Reshaping a minibinder against sugar fermentation stimulation protein A

Let us begin with the surface the binder covers. It has an exposed strand edge, a neighboring patch of hydrophobic side chains, and a few charged residues around the rim. It belongs to sugar fermentation stimulation protein A from Serratia rubidaea, and our sequence may represent just one domain of that protein.

The target sequence is: MREAIEHNLISELSGYSKISGEVKYGSENSRIDLLLQAENQVNCYIEVKSVTLLQQQRGYFPDAVTLRGQKHLRELQNVVESGQRAVLFFAVLHSGIDQVAPAHHIDAHYAALLAQVQQAGVEVVCYGAKLSPDGICLTDKLPFFID

The starting binder, 85 residues long, is: GESFMEELEEYLEKIGEKELLKALKKVYEEYKKSKEGEEKEYTFSFKGKGNLEFTFNIEFTNEEELEEEFEKVILRYLIVMAANQ

Predicted complex (target, then binder):
């Protein structure tokens, strides 16, 4: 924790003062993992996904077909289209993973939809995480590739 | 269970997150007084370091789900803290 904070590793999400978790939003009873708010900034809606699948030295998400994940992508695009900020945050909990891609071979629709929503303005960020006796420590920003 | 809460308390005290710990213990004590098997919804707020205001809403029906919700709250909190040193 302290080491990640001292490195200021998640600059993309800085500058907010009010944080709400598990907030209901949208017209279909959806809940966003995090809502970040500050005076003079549009709201930032964040979905957090864990990346644990390692194949051939690359991390992949999802590890199974995920209709809920596909719905979340559409909801994040709606947020951007309404003029607010949307972020898909990949937390990488496997030390052997140093880059991330969508799992086209597992859920091709998720991968295609992710490419679409990113082009529409949904931000995608990936950070490594290390579990230790002192807690969860976010490490380095990792590259995300749409193949 | 009690062992989960003991581990959680030890961890959060070690990393200096007393306000988060206080909030989660209060939710756990309220859970222990409630009827098992019914869906519960709790909303709680606390101030994190740096005057950051946190509000979380969790829903669960049993102790295993409550523990999962606590783990999710902690991860989300830590992500925000990493972003806002």

Every structure and binding effect here comes from computation and would need testing at the bench.

At the start, the binder's second strand pairs with target S17, I19 and G21 through backbone hydrogen bonds. Its third helix lies across target I10, L13, L34, V48 and F89, while its first helix reaches the target loop around D134. Each mutant is made from the best design so far and compared with it.

Mutant 1. We start with T55V in the binder's second strand, where the threonine's backbone hydrogen-bonds to target I19 and G21. The substitution reduces predicted affinity. The mutant has no reliable placement on the target, so we have no new contacts to inspect. Valine has nearly the shape of threonine, which suggests that the hydroxyl is useful on this strand. We keep T55.

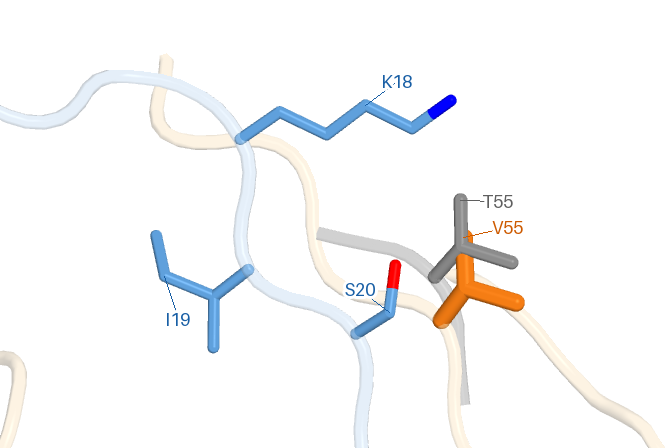
T55V near target K18, I19 and S20, with the old side chain in gray, the new one in orange and target residues in blue. The close-ups each come from a single predicted structure, whose polar contacts are dashed; the text counts only contacts that most of the models share.

Mutant 2. Next is L75F, in the third helix, where the leucine only grazes target I136. Carrying L75F, the modelled complex appears more stable than the best design so far. The phenylalanine packs against target A91, and its larger ring probably fills hydrophobic space that leucine leaves open. We carry L75F forward.

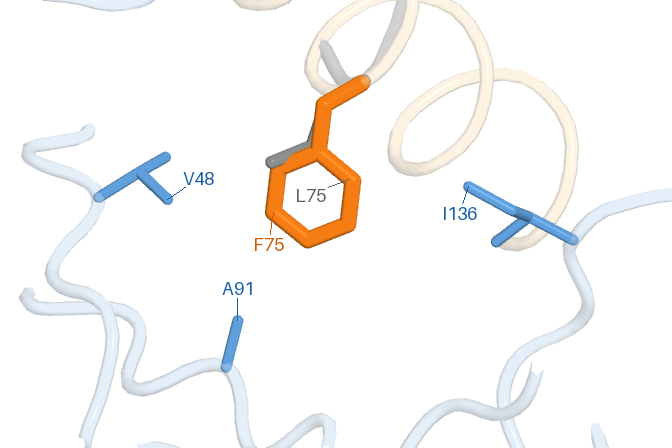
L75F with target V48, A91 and I136.

Mutant 3. This one combines N57R and Q85M. Binder N57 makes a backbone hydrogen bond with target G21, and Q85, at the end of the chain, brushes target L9. Against the best design so far, the pair likely loses on predicted binding. R57 keeps the backbone bond and rests against target K24, but brings its positive charge close to both K24 and R31. M85 is as marginal a contact as the glutamine. Repulsion is a plausible cause, although we cannot separate the two mutations, and we keep neither.

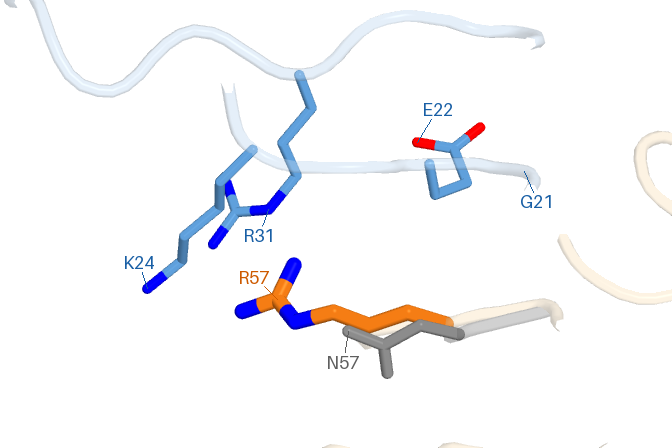
N57R with target G21, E22, K24 and R31.

Mutant 4. F54Y adds a hydroxyl to a ring in the binder's second strand that packs against target I19. It seems from the prediction that F54Y is highly unfavorable to binding. No dependable arrangement of the two chains emerges. Perhaps the hydroxyl lands in a hydrophobic environment with neither room nor a hydrogen-bonding partner. F54 stays.

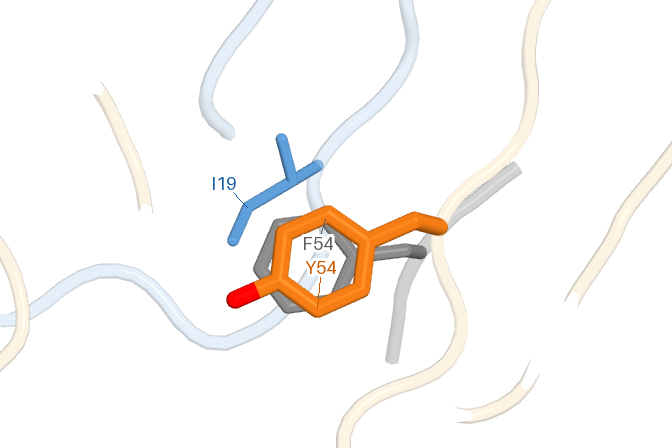
F54Y beside target I19.

Mutant 5. Two positions back along the strand we have L52Y, replacing a leucine that sits against target S17 and I19. Once L52Y is introduced, the design is expected to bind much more weakly. Its position on the target becomes uncertain. A long, rigid ring with a polar tip may fit poorly where leucine covers the end of the strand pair, so we retain L52.

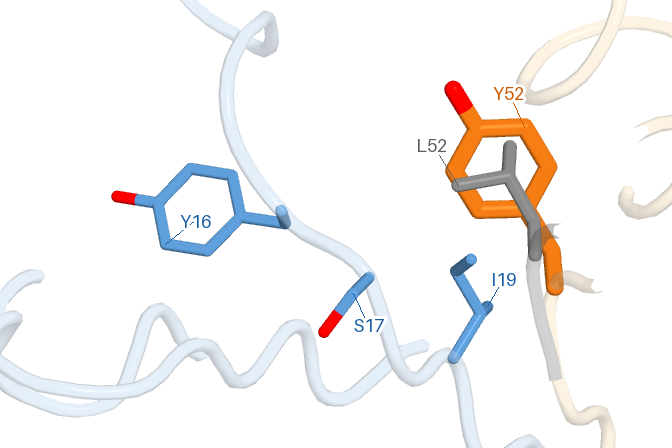
L52Y with target Y16, S17 and I19.

Mutant 6. Now consider E53L, at a binder glutamate whose backbone hydrogen-bonds to target S17 and I19. Here the predicted consequence is that binding worsens sharply. The backbone bonds survive, L53 packs against target K18, and binder F75 picks up target L93. However, binder Y11, I79 and A83 lose their packing on target G135, V48 and L13, respectively. The glutamate's negative charge may complement the nearby K18, though no salt bridge is seen between them. We keep E53.

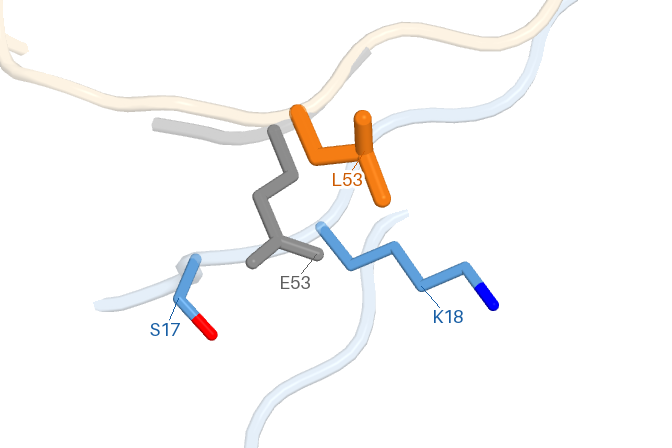
E53L with target S17 and K18.

Mutant 7. R76G and N84R arrive together in the third helix. Binder R76 packs against target D33 and L34 and forms a salt bridge with D33, while N84 hydrogen-bonds to the backbone of target G15. The two substitutions greatly reduce predicted affinity. The complex can no longer be modelled with confidence. Glycine removes the salt bridge and may loosen the helix, and arginine may be too long to replace the asparagine's bond. Either could be responsible, and both are dropped.

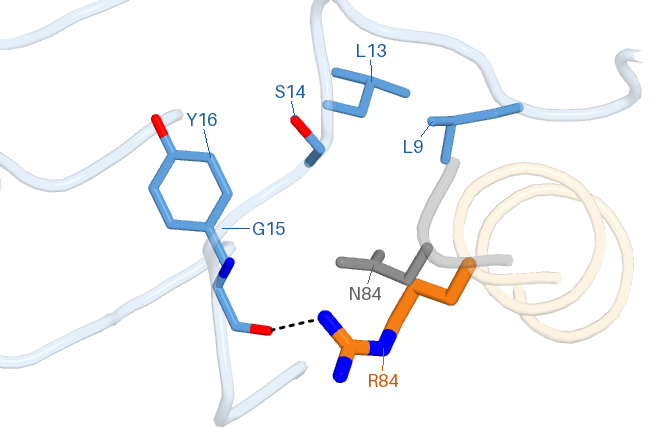
N84R with target L9, L13, S14, G15 and Y16.

Mutant 8. Here we pair E41S with E53I. Binder E41, in the first strand, has no lasting contact with the target, and E53 makes its backbone bonds to target S17 and I19. Carrying both, the computed complex appears far less stable than the best design so far. S41 also makes no steady contact and I53 preserves the backbone bonds, but binder Y11 and A83 again lose target G135 and L13. The resemblance to E53L points toward position 53, without clearing E41S. Neither goes forward.

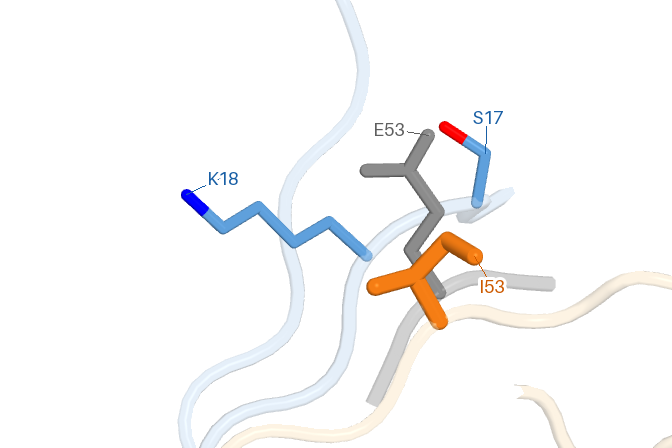
E53I with target S17 and K18.

Mutant 9. A83V adds two methyl groups to an alanine in the third helix that packs against target I10 and L13. Against the best design so far, A83V likely loses by a wide margin on predicted binding. We get no trustworthy bound structure. Valine is hydrophobic like its neighbors on the target, and the contacts do not explain so large a loss. A83 remains.

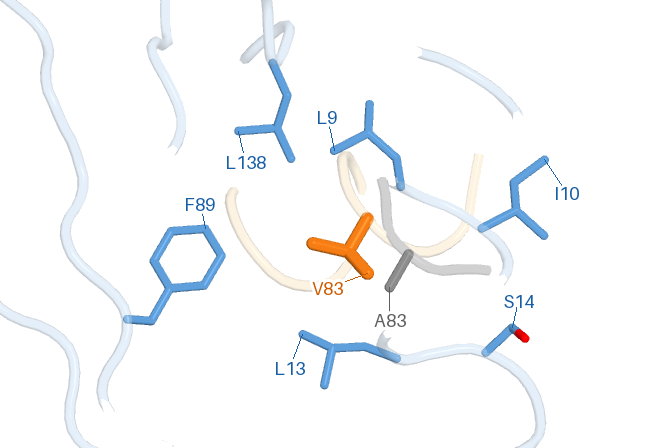
A83V with target L9, I10, L13, S14, F89 and L138.

Mutant 10. L78G removes a side chain from the same helix, one that rests on target I136. It seems that L78G is roughly inconsequential for predicted binding. The glycine makes only glancing contact with target M1 and I5, and binder A82 loses its packing against target L138. Apparently the leucine's contact contributes little, a reminder that touching the target does not make a residue essential. With nothing gained, we keep L78.

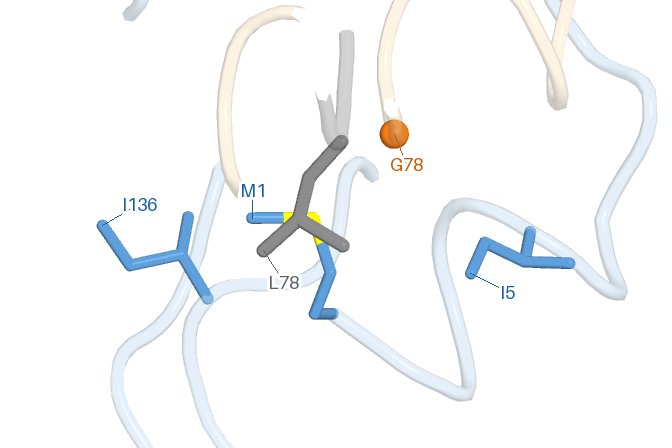
L78G with target M1, I5 and I136.

Mutant 11. We now take F75Y together with A82L. Binder F75 packs against target A91, while A82 touches target I10 and L138 and shares a backbone hydrogen bond with I10. Once these mutations are introduced, the design is predicted to be a far weaker binder. It has no well-defined position on the target. The tyrosine might bury an unsatisfied hydroxyl, or the leucine might crowd a close approach to the target backbone. This mutant cannot tell us which, and both are set aside.

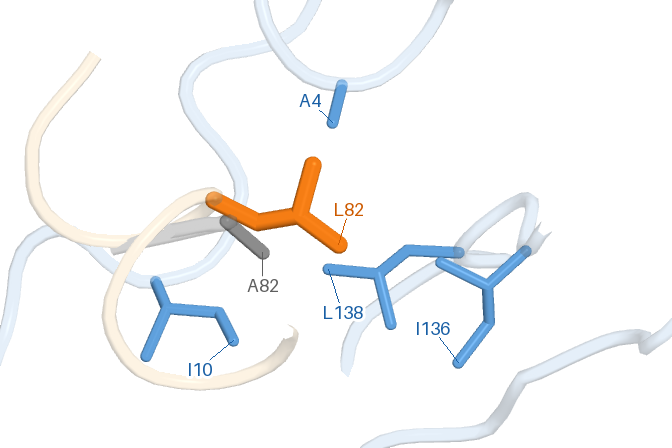
A82L with target A4, I10, I136 and L138.

Mutant 12. We return to the strand with E53S, putting a small polar residue in place of the glutamate that pairs with target S17 and I19. The computed consequence is that binding worsens greatly. Yet the backbone bonds persist, and binder N57 even gains a hydrogen bond to target R31, so the contacts alone do not account for it. Leucine, isoleucine and serine all lack the negative charge, which fits the idea that it matters near target K18. E53 stays.

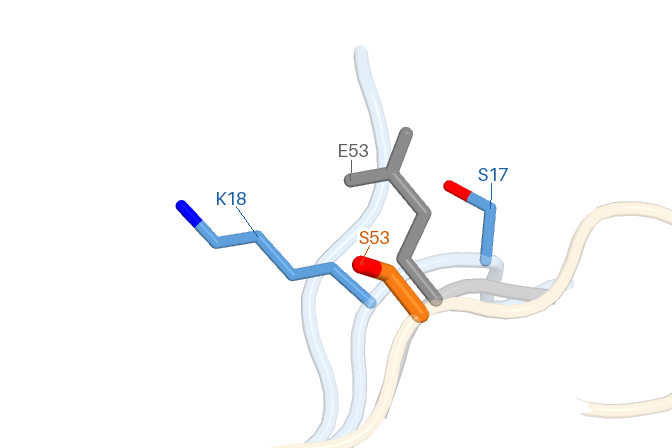
E53S with target S17 and K18.

Mutant 13. V80H replaces a valine in the third helix that nestles against target I19 and L34. The substitution strongly reduces predicted affinity. The mutant does not settle into a convincing complex. Histidine is both larger and more polar than valine, and probably suits this snug hydrophobic site poorly. We keep V80.

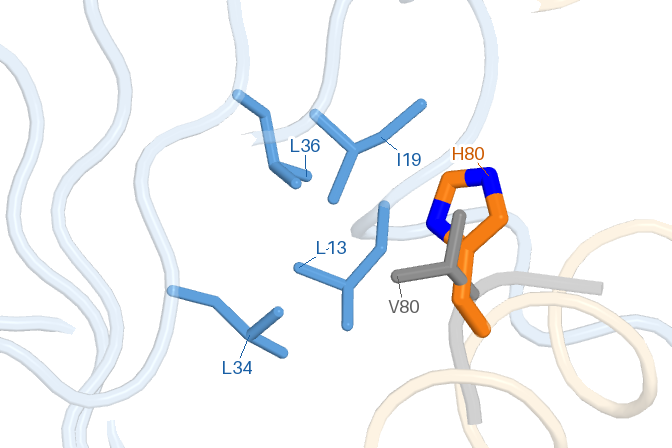
V80H, laid onto the earlier design's pose, with target L13, I19, L34 and L36.

Mutant 14. T61A changes a binder loop residue that has no consistent contact with the target. Carrying T61A, the modelled complex appears about as stable as the best design so far. The alanine makes no steady contact either, so the position probably lies too far from the interface to matter much. We leave T61 in place.

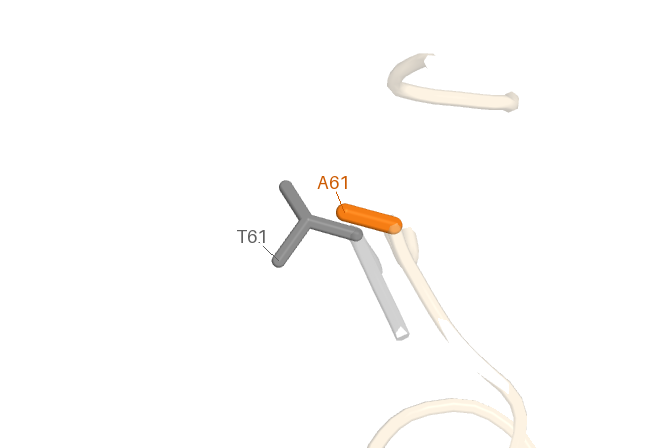
T61A, with no target residue close enough to be drawn.

Mutant 15. F56W enlarges a ring in the binder's second strand that lies over target G21. Against the best design so far, F56W likely wins on predicted binding. The tryptophan keeps G21 and extends to target E22 and L34. Because glycine has no side chain, it presumably leaves room for a broad ring to lie flat and cover more surface. We carry F56W forward alongside L75F.

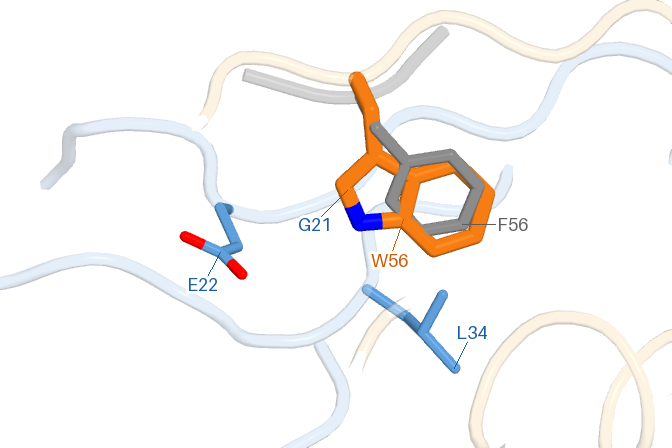
F56W with target G21, E22 and L34.

Mutant 16. V80Y revisits the binder valine that contacts target I19 and L34. It seems from the calculation that V80Y is very unfavorable to binding. The tyrosine keeps both contacts and adds target L36, and binder I79 gains target I136. Meanwhile, binder Y11 loses its packing on target G135 and its hydrogen bond to I136, and binder L52 loses target S17. As with histidine, a bulky ring seems not to fit, and here it may shift the whole binder. V80 is retained.

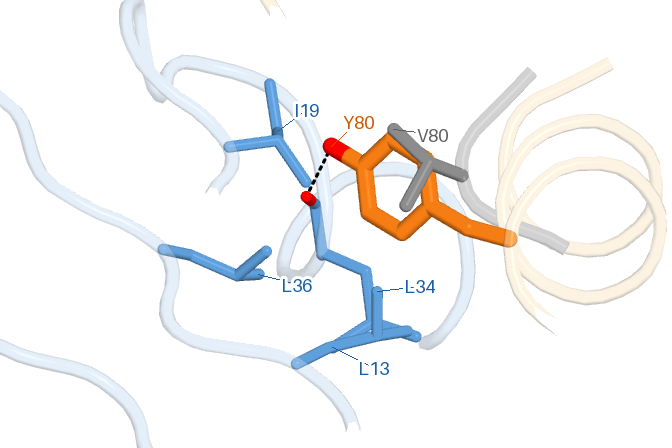
V80Y with target L13, I19, L34 and L36.

Mutant 17. This mutant combines R76K and A83I. Binder R76 packs against target D33, L34 and V48 and forms a salt bridge with D33, while A83 touches target I10 and L13. Once both are introduced, the design is expected to bind about as tightly as before. K76 forms salt bridges with target E22 and D33 but gives up L34 and V48, and I83 keeps the alanine's partners. Elsewhere, binder A82 gains target I136, F75 loses target A91, and Y11 loses its contacts with target G135 and I136.

Retaining the positive charge may be what matters at 76, though the two mutations could offset each other. Notice also that isoleucine is tolerated at 83 in this setting, so size alone cannot explain the valine result. We adopt neither mutation.

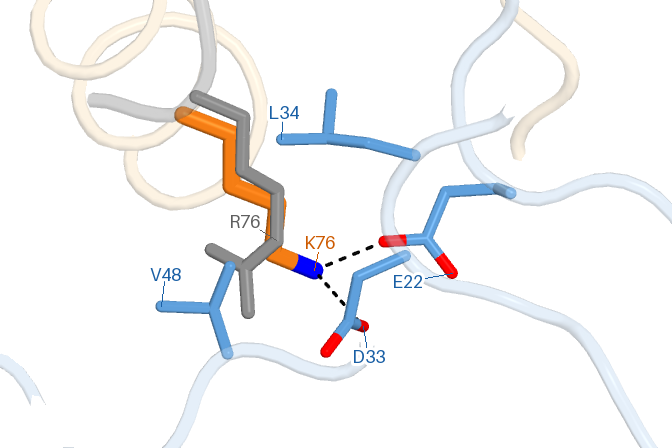
R76K with target E22, D33, L34 and V48.

Mutant 18. Here Y11R accompanies E59I. Binder Y11, in the first helix, packs against target G135 and hydrogen-bonds to the backbone of I136. Binder E59, in the second strand, lies against target R31 and forms salt bridges with K24 and R31. For this pair, predicted binding improves. R11 only skims target P133, D134 and G135, I59 still packs against R31, and binder A82 gains a backbone hydrogen bond with target I10.

The contacts do not readily explain a gain, since two salt bridges disappear. Exposed salt bridges can be worth little in water, and isoleucine favors strands, but we cannot credit either mutation alone. We carry both forward.

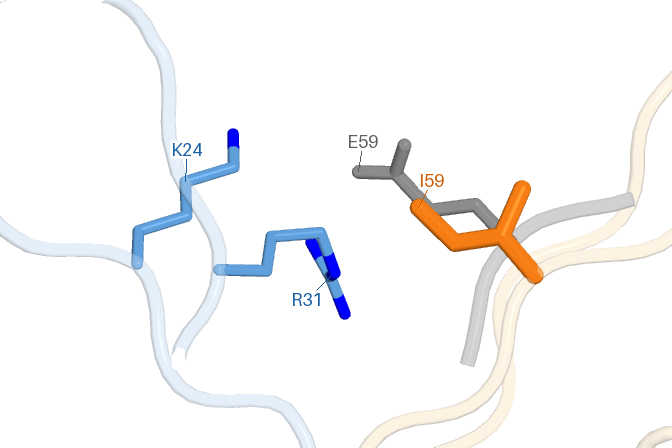
E59I with target K24 and R31.

Our best design overall therefore carries Y11R, F56W, E59I and L75F. It is predicted to bind far better than the starting design, with a confidently modelled interface.

Its sequence is: GESFMEELEERLEKIGEKELLKALKKVYEEYKKSKEGEEKEYTFSFKGKGNLEFTWNIIFTNEEELEEEFEKVIFRYLIVMAANQ

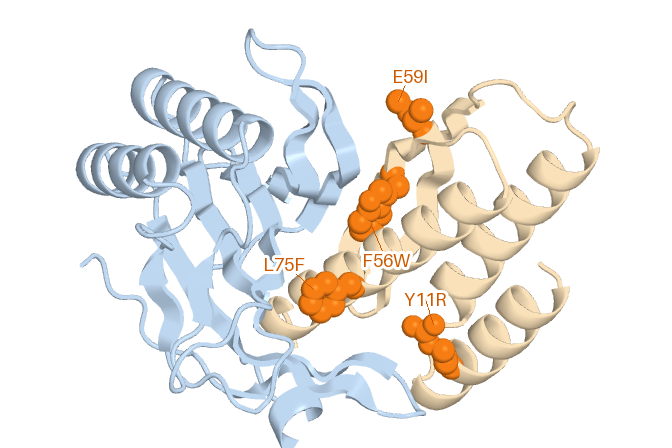
The whole final complex, with the target in pale blue, the binder in pale orange and the side chains that differ from the start as orange spheres.

So what does this target want? The predictions favor a binder strand that pairs with target S17, I19 and G21 through the backbone of positions 53, 55 and 57. Side chains matter there too: glutamate is preferred at 53 and threonine at 55. Leucine at 52 and phenylalanine at 54 cover target I19, and tryptophan at 56 reaches across target G21 to L34.

On the binder's third helix, they favor phenylalanine at 75 against target A91, I136 and L138, and a compact valine at 80 against target I19 and L34. The best design also keeps a positive charge at 76 facing target D33, isoleucine at 79 on the hydrophobic patch, alanines at 82 and 83, and asparagine at 84, though the evidence for each is less direct. Binder positions 61 and 78 look forgiving, and arginine at 11 with isoleucine at 59 is favored as a pair.

The predictions argue against tyrosine at 52 or 54, bulky rings at 80, valine at 55 or 83, and removing the charge at 53. More tentatively, they discourage a positive charge at 57, next to target K24 and R31. Larger side chains are favored where the target appears to leave room, as at 56 and 75, and an added contact is worth having only if the rest of the interface stays seated.